The binder covered a mixed surface of an Enterobacterales GNAT family N-acetyltransferase: several helices and strands, and an aspartate-rich loop near the C-terminus. It was a nanobody (VHH) of 116 residues, numbered here sequentially rather than by an antibody scheme. All structures and binding effects were computer predictions, not measurements.

Target sequence: MPVRLATETDAAALIALDSVAQHEPPRAAQIRTWCGQGICYLAEEQGVVMGYGVLHYHFFGCGFIEMLMIGERYRRRGVGQALIAALKSHCRHPKLFTSTNRSNLPMQRLLLNAGFVASGQIDNLDDGDPERVFFIPAR

Starting binder: EVQLVESGGGLVQPGRSLTLSCAASGFPVSLYKMGWYRQAPGKQRELVAAIIDDDTYYADSVKGRFTISRDNAKNSIYLQMNSLRPEDTALYYCAAGGYKGRAAYWGQGTQVTVSS

A model of the two together, with the target as the first chain:
């Protein structure tokens, strides 16, 4: 499955795919910013965008996947694994982190299947649903 | 405009059942992480149950007694609460979470009181 760097011309397609962006103007603006910063990667097949991921280095200087979004129609088709593999291969730091809520079982399974290991928990971000942190060596 | 409207709360005796409903407008429930939270007096709000796609999550305190479900045609989620206990007394909130499950939208809540 092809994964490539998104540009600003891709932002409209990513906004249409991202259900939060359709209802929150700050998220749509954030997607445009990520595309312009060159930190957003998208998975596509025959011109159809299926998901995207955002990689930055503002987590204690380590790589961090800020966003991993798979379109509802494209789940369980390897999109998440392809995005993770691409983000890992592009990570310039030897350590790569990400996080998700304890209740987000599908995302946790995706991360564990990709070789991430549990690396702590952050309380108080969402009431009663702690953020679990995950780690994988990228280099 | 996103709205979440809960209903079905009330006063019930221990051991009885209730079904809570949450009607959503302004977005399709199939595309969001949907959840039920509750807040008892003097306690922090806690996640009770969540549904993403076809995966469900339950807090340990309700597992086996509560069931979350989704009806895409009615754009609604439900919480079937069986074998209710006094400690289930709380204000119950429907919530919709964006990416990575953080709740972005909340209903006003429906009160459930379990008492003799």
């Amino acid at each position: 499955m092809p994964v490539r760097l998104a540009t600003e011309t891709d932002a409209a397609a990513l906004i249409a795919l991202d259900s939060v962006a359709q209802h929150e103007p700050p998220r749509a603006a954030q997607i445009r910013t990520w595309c312009g910063q060159g930190i957003c990667y998208l998975a596509e097949e025959q011109g159809v965008v299926m998901g995207y991921g955002v990689l930055h280095y503002h987590f204690f200087g380590c790589g961090f996947i800020e966003m991993l979004m798979i379109g509802e129609r494209y789940r369980r088709r390897g999109v998440g694994q392809a995005l993770i593999a691409a983000l890992k291969s592009h990570c310039r730091h030897p350590k790569l982190f990400t996080s998700t809520n304890r209740s987000n079982l599908p995302m946790q399974r995706l991360l564990l299947n990709a070789g991430f290991v549990a690396s702590g928990q952050i309380d108080n971000l969402d009431d009663g649903d702690p953020e679990r942190v995950f780690f994988i060596p990228a280099r | 405009e996103v709205q979440l409207v809960e209903s079905g709360g009330g006063l019930v005796q221990p051991g009885r059942s209730l079904t809570l409903s949450c009607a959503a407008s302004g977005f399709p429930v199939s595309l969001y992480k949907m959840g039920w939270y509750r807040q008892a007096p003097g306690k922090q709000r806690e996640l009770v149950a969540a549904i993403i796609d076809d995966d469900t999550y339950y807090a340990d305190s309700v597992k086996g007694r509560f069931t979350i479900s989704r009806d895409n045609a009615k754009n609604s989620i439900y919480l079937q609460m069986n074998s209710l206990r006094p400690e289930d007394t709380a204000l119950y909130y429907c919530a919709a979470g964006g990416y990575k499950g953080r709740a972005a939208y909340w209903g006003q809540g429906t009160q459930v009181t379990v008492s003799s």

At the start, CDR1 lay against target S19, H23 and E72, CDR2 against target R75 and R102 to R109, and CDR3 reached the strands around target M67 and S99. Framework R45 and L47 met the acidic loop. Each mutant was made from, and compared with, the best design so far, called the reference.

## Mutant 1: S30R/G98V

The predicted binding verdict on S30R/G98V: improved. In CDR1, S30 had only grazed target E72, whereas R30 formed a salt bridge with it. In CDR3, G98 had brushed target V20, and V98 packed against target E24. Binder Y99 and A103 also gained hydrogen bonds to target E66 and D126, though some packing was lost. Either the charge pair or the added bulk could have helped, and both changes were carried forward.

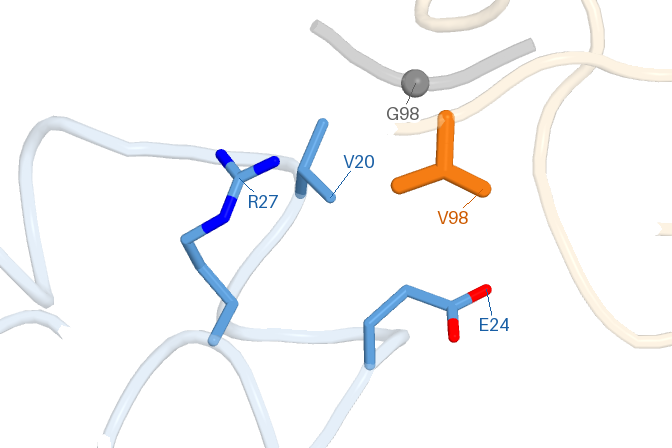
G98V beside target V20, E24 and R27, with the old side chain gray, the new one orange and target residues blue. Each close-up shows one of several predicted models, with close polar atoms joined by dashes; the discussion ignores those that don't recur across predictions.

## Mutant 2: K33N/Y99M

K33N/Y99M, applied to the reference, yielded a far looser predicted binder. K33 in CDR1 had hydrogen-bonded to target S103 and paired with D129, while Y99 in CDR3 had engaged target E66 and M67. The mutant could not be placed reliably, so blaming those losses is only an inference.

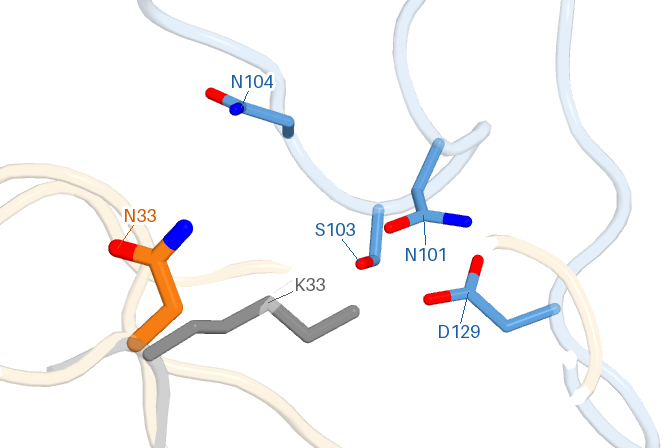
K33N laid onto the reference pose, with target N101, S103, N104 and D129.

## Mutant 3: D55S/Y57F

With D55S/Y57F applied, predicted binding was enhanced. In CDR2, F57 gave up tyrosine's hydrogen bond to target R102 and packed against it instead, still touching target S103 and L105. Binder S55 stayed on target P106 without aspartate's salt bridges to R76 and R109. Those polar bonds may have barely repaid the cost of shedding water. Both changes joined the reference.

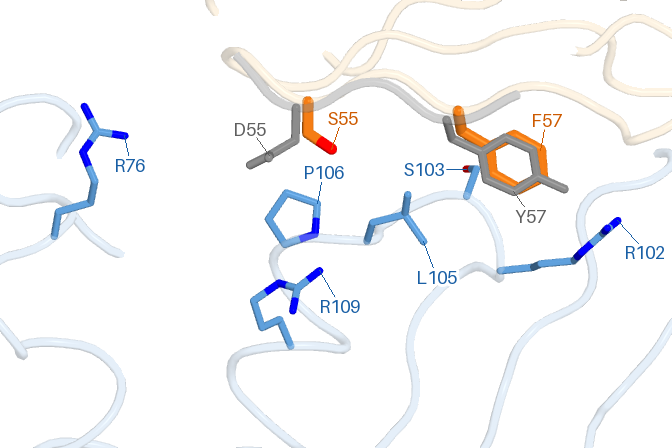
Y57F and D55S with target R76, R102, S103, L105, P106 and R109.

## Mutant 4: T56A/Y99R

Against the target, T56A/Y99R made for a worse predicted binder. CDR2 position 56 only skimmed target L105, before and after. Binder Y99 had rested on target W34 and M67 and hydrogen-bonded to E66; R99 lost these contacts and sat near target R27. Repulsion between the arginines plausibly added to the cost of removing the ring.

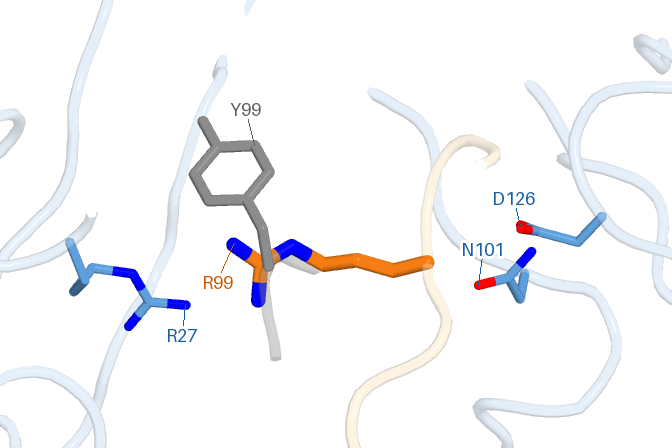
Y99R with target R27, N101 and D126, the old binder laid onto the new pose.

## Mutant 5: S55F/Y105R

Against the reference, S55F/Y105R was predicted to lose on binding. F55 extended CDR2's packing from target P106 to L105. In CDR3, R105 replaced tyrosine's packing and hydrogen bond to target E24 with a salt bridge. Both looked reasonable locally, but binder Y32 and Y99 came away from target V20 and W34, which may have outweighed any gain.

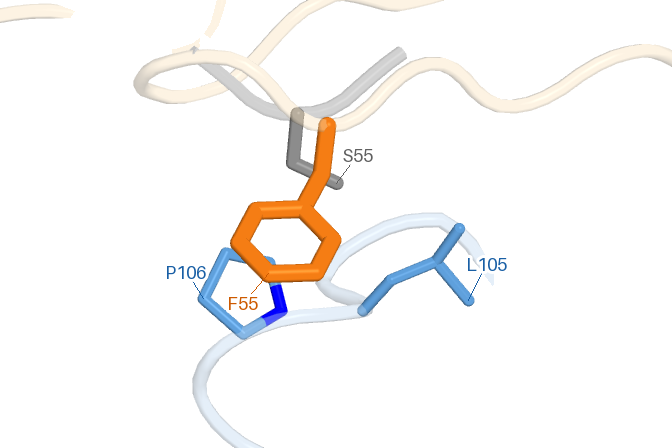
S55F with target L105 and P106.

## Mutant 6: G26T/F27Q

The computed binding verdict on G26T/F27Q: worsened. CDR1 position 26 made no lasting contact either way, and Q27 engaged target H23 more than phenylalanine had. Binder L31 also reached H23, but binder P28, Y32 and A103 lost contacts with target H23, V20 and D126, respectively. The original pair may have helped shape the loop.

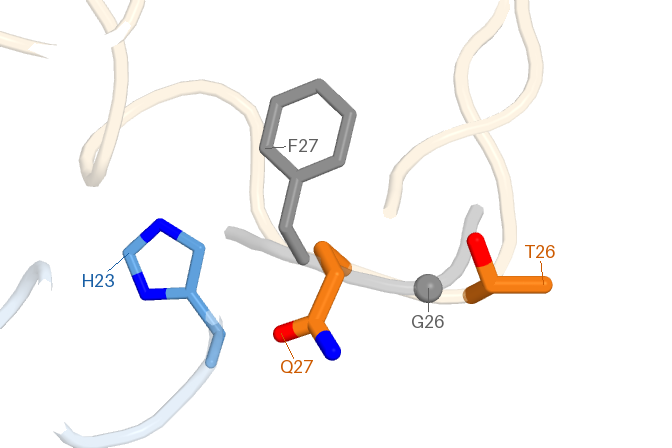
F27Q and G26T with target H23.

## Mutant 7: L31H/F57H

L31H/F57H yielded a binder predicted to be about equivalent to the reference. H31 lay on target S19 as leucine had, and H57 kept target R102 and S103 while losing L105. Both sites seemed to tolerate a polar ring, but neither change was carried forward.

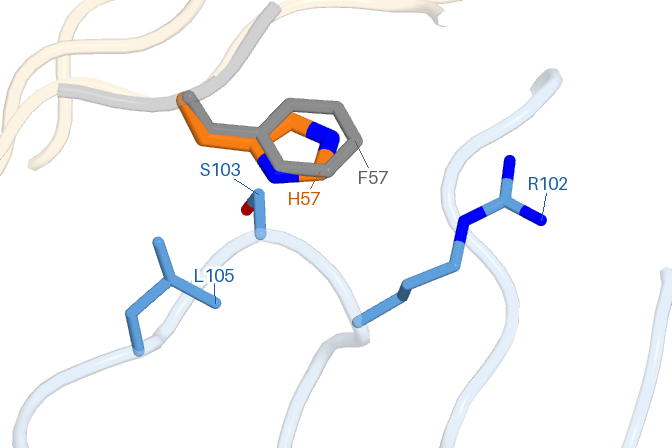
F57H with target R102, S103 and L105.

## Mutant 8: F27L/I52P

With F27L/I52P applied, expected binding was greatly reduced, and no dependable pose emerged. Binder F27 and I52 had only glanced off target H23 and N104, so direct contacts did not explain it. Proline restricts the backbone and removes an amide hydrogen, and may have distorted the start of CDR2.

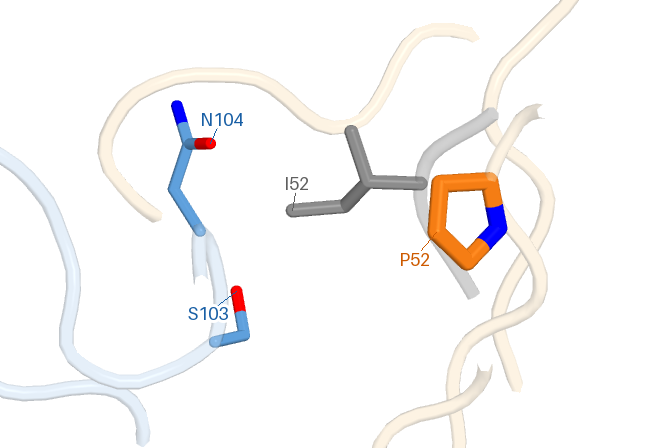
I52P with target S103 and N104.

## Mutant 9: I52S/R102H

I52S/R102H made for a much worse predicted binder. Binder R102 in CDR3 had lain against target L125 and D126, whereas neither H102 nor S52 held a steady contact. Framework R45 lost its salt bridge to target D127, and binder D53 came near the like-charged target E72. A weaker hold on the acidic loop probably contributed.

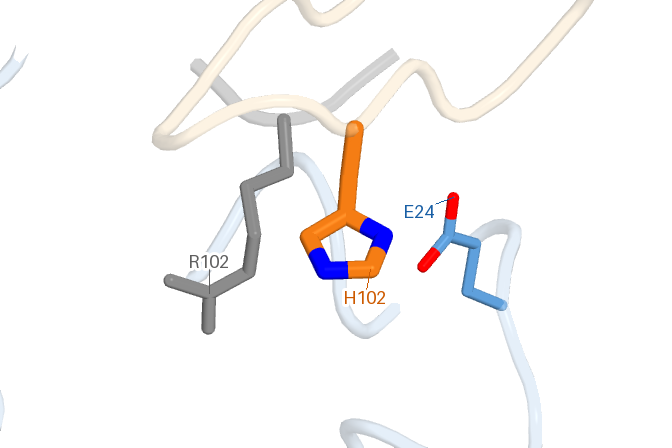
R102H with target E24, the old binder laid onto the new pose.

## Mutant 10: G26N/Y105T

Against the reference, G26N/Y105T lost heavily on modelled binding. Binder N26 gained a backbone hydrogen bond to target H23, but T105 was apparently too short to reach target E24 as tyrosine had. Binder V98 also lost its bond to target R27, and Y99 its hold on target W34 and E66, suggesting a wider disturbance of CDR3.

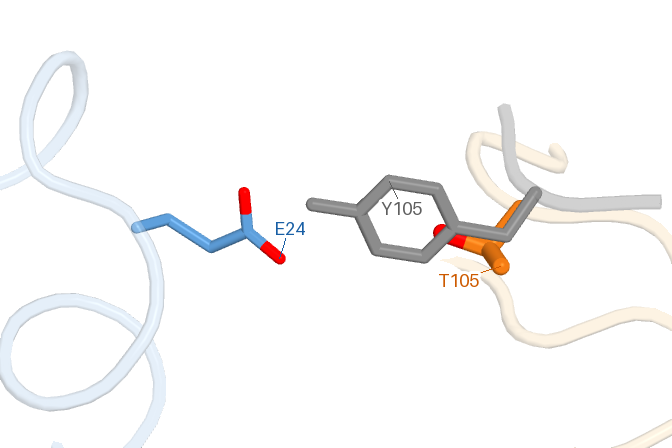
Y105T with target E24.

## Mutant 11: A50R/F57E

The predicted binding verdict on A50R/F57E: sharply worsened. In CDR2, A50 had lightly touched target S103, and F57 had covered target R102, S103 and L105. No trustworthy pose was found. Arginine may have crowded a small space, and glutamate would have put charge where a ring had packed.

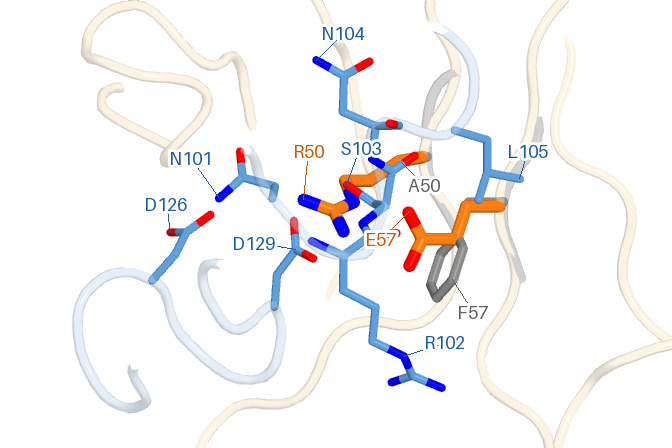
F57E and A50R laid onto the reference pose, with target N101 to L105, D126 and D129.

## Mutant 12: K33Y/Y99E

K33Y/Y99E, applied to the reference, yielded a far looser binder in the prediction. Y33 merely brushed target N104, forfeiting lysine's bonds to S103 and D129. Binder E99 kept target M67 but lost W34 and E66. Removing a positive charge and adding a negative one probably suited this acidic region poorly.

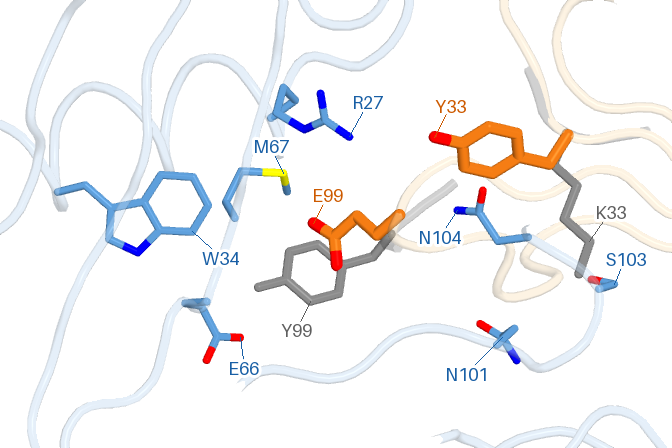
Y99E and K33Y with target R27, W34, E66, M67, N101, S103 and N104.

## Mutant 13: G26D/Y32D

With G26D/Y32D applied, computed binding fell steeply. In CDR1, Y32 had packed against target V20 and E24 and hydrogen-bonded to E24; D32 only grazed target S19 and V20. Binder D26 gained a backbone bond to target H23, but binder V98 and Y99 lost contacts. A short acid seemed a poor substitute for a ring beside a glutamate.

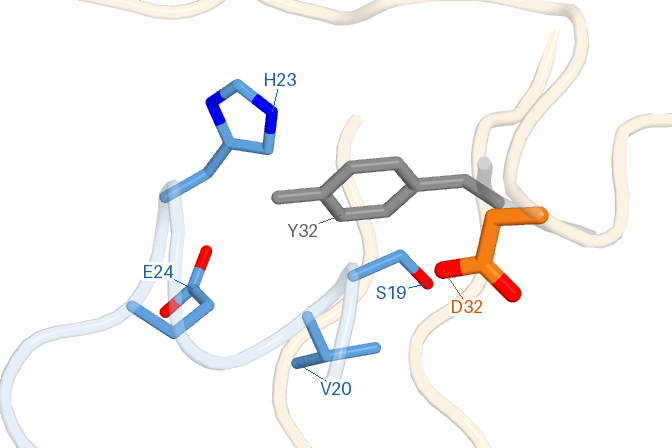
Y32D with target S19, V20, H23 and E24.

## Mutant 14: K33Q/Y99I

Against the target, K33Q/Y99I made for a worse modelled binder. Q33 preserved the hydrogen bond to target S103 but, being neutral, lost the salt bridge to D129. Binder I99 leaned on target R27 instead of W34, E66 and M67. The surviving bond may explain why this cost less than the earlier changes at this pair of positions.

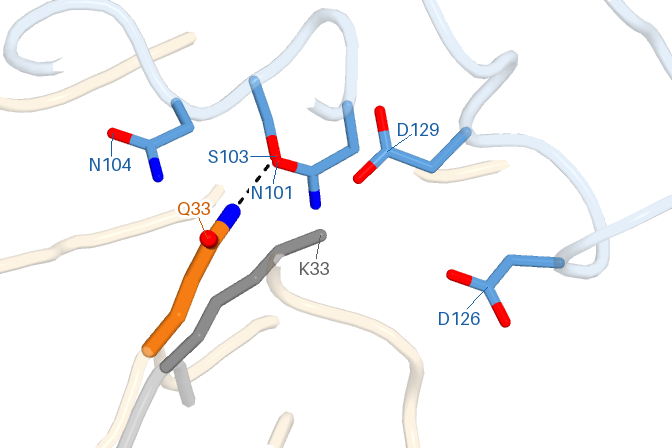
K33Q with target N101, S103, N104, D126 and D129.

## Mutant 15: F27Y/R30Y

Against the reference, F27Y/R30Y was expected to lose on binding. Neither new CDR1 tyrosine kept steady contact with the target. The salt bridge to target E72 disappeared, and binder Y32 let go of target E24. This was consistent with a useful role for R30, without isolating it.

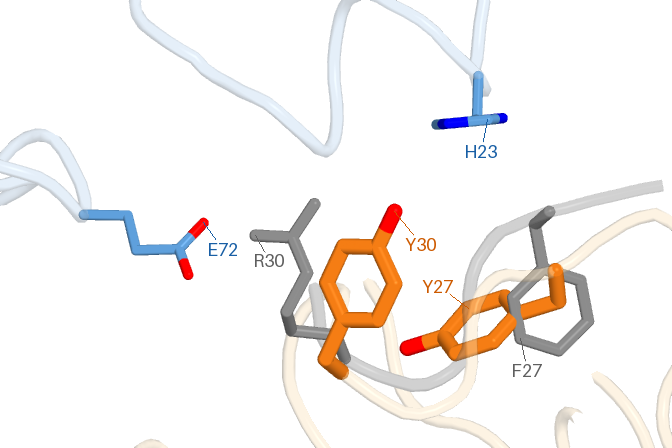
R30Y and F27Y with target H23 and E72.

## Mutant 16: F57L/V98A

The modelled binding verdict on F57L/V98A: greatly worsened. Binder L57 kept only target L105, and A98 lost valine's packing on target E24 and its backbone bond to R27. Binder R45 and Y99 also lost bonds to target D127 and E66. Both sites stayed hydrophobic, so size and shape probably mattered at one or both.

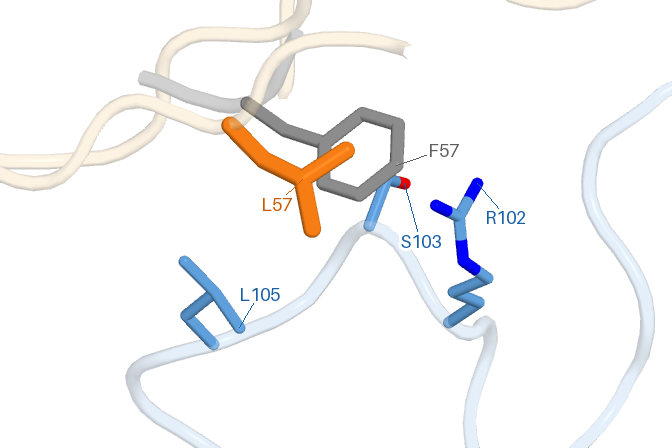
F57L with target R102, S103 and L105.

## Mutant 17: Y99F/A103S

Y99F/A103S yielded predicted binding about equal to the reference's. In CDR3, F99 stayed on target M67 while losing W34 and the hydrogen bond to E66. Binder S103 kept alanine's backbone bond to target D126. The ring at 99 thus appeared more important than its hydroxyl. The reference was unchanged.

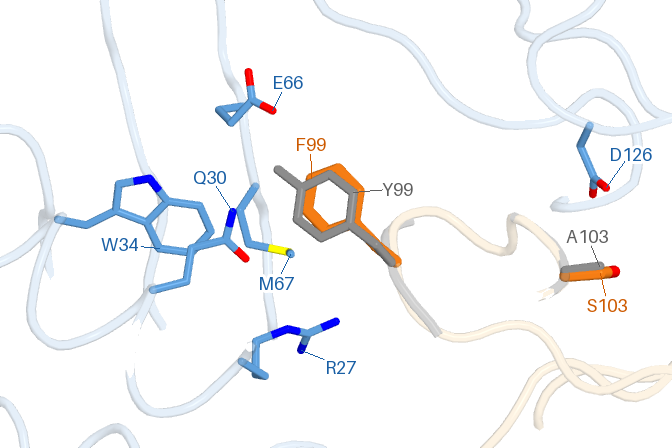
Y99F and A103S with target R27, Q30, W34, E66, M67 and D126.

## Mutant 18: D53S/K100D

With D53S/K100D applied, predicted binding was severely reduced. D53 in CDR2 had paired with target R75, and K100 in CDR3 had hydrogen-bonded to target S99 and the E66 backbone. The binder adopted a different pose, with S53 near target L5 and D100 on target A85. Aspartate cannot donate lysine's hydrogen bonds and would repel E66, which, with the lost salt bridge, may have driven the move.

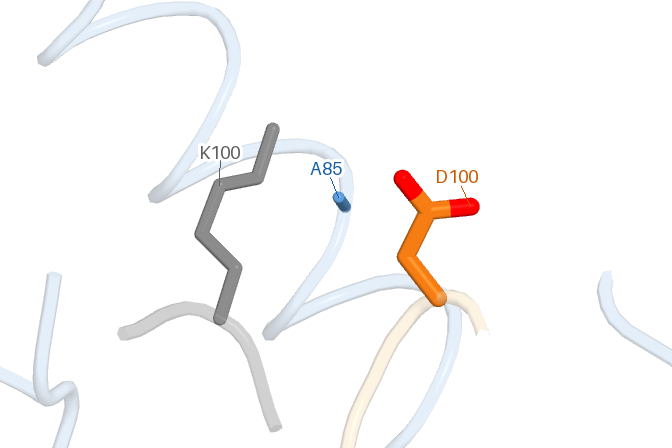
K100D with target A85, the old binder laid onto the new pose.

## The best design and what the target favors

The best design was mutant 3, carrying S30R/D55S/Y57F/G98V. It was predicted to bind far better than the start, with a confidently modelled interface.

Final binder: EVQLVESGGGLVQPGRSLTLSCAASGFPVRLYKMGWYRQAPGKQRELVAAIIDDSTFYADSVKGRFTISRDNAKNSIYLQMNSLRPEDTALYYCAAGVYKGRAAYWGQGTQVTVSS

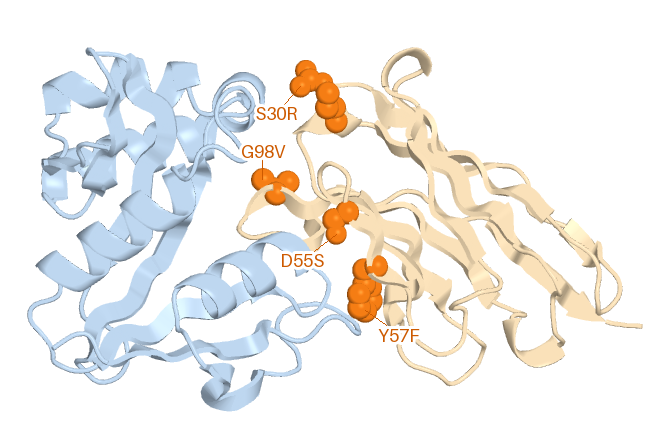
The whole final complex, target pale blue and binder pale orange, with side chains that differ from the start as orange spheres.

Because changes always came in pairs, preferences at single positions remain inferences. The predictions favored long, positive binder side chains facing the target's acids: R30 at E72, K33 at D129, R45 at D127, K100 at E66 and R102 at D126. Binder D53 supplied the opposite pairing, with target R75.

They also favored aromatic rings at binder 32 and 105 around target E24, at binder 99 on target M67, and at binder 57 along target R102 to L105. Phenylalanine was tolerated at 99 and histidine at 57. Designs fared best with valine at binder 98, rather than glycine or alanine, and with a small, neutral serine at 55.

The predictions argued against replacing those binder rings with charged or non-aromatic side chains, neutralizing K33 or reversing the charge of K100. They also counselled caution at binder G26, F27, A50 and I52: these touched the target little or not at all, yet every mutant that altered one was predicted to bind worse.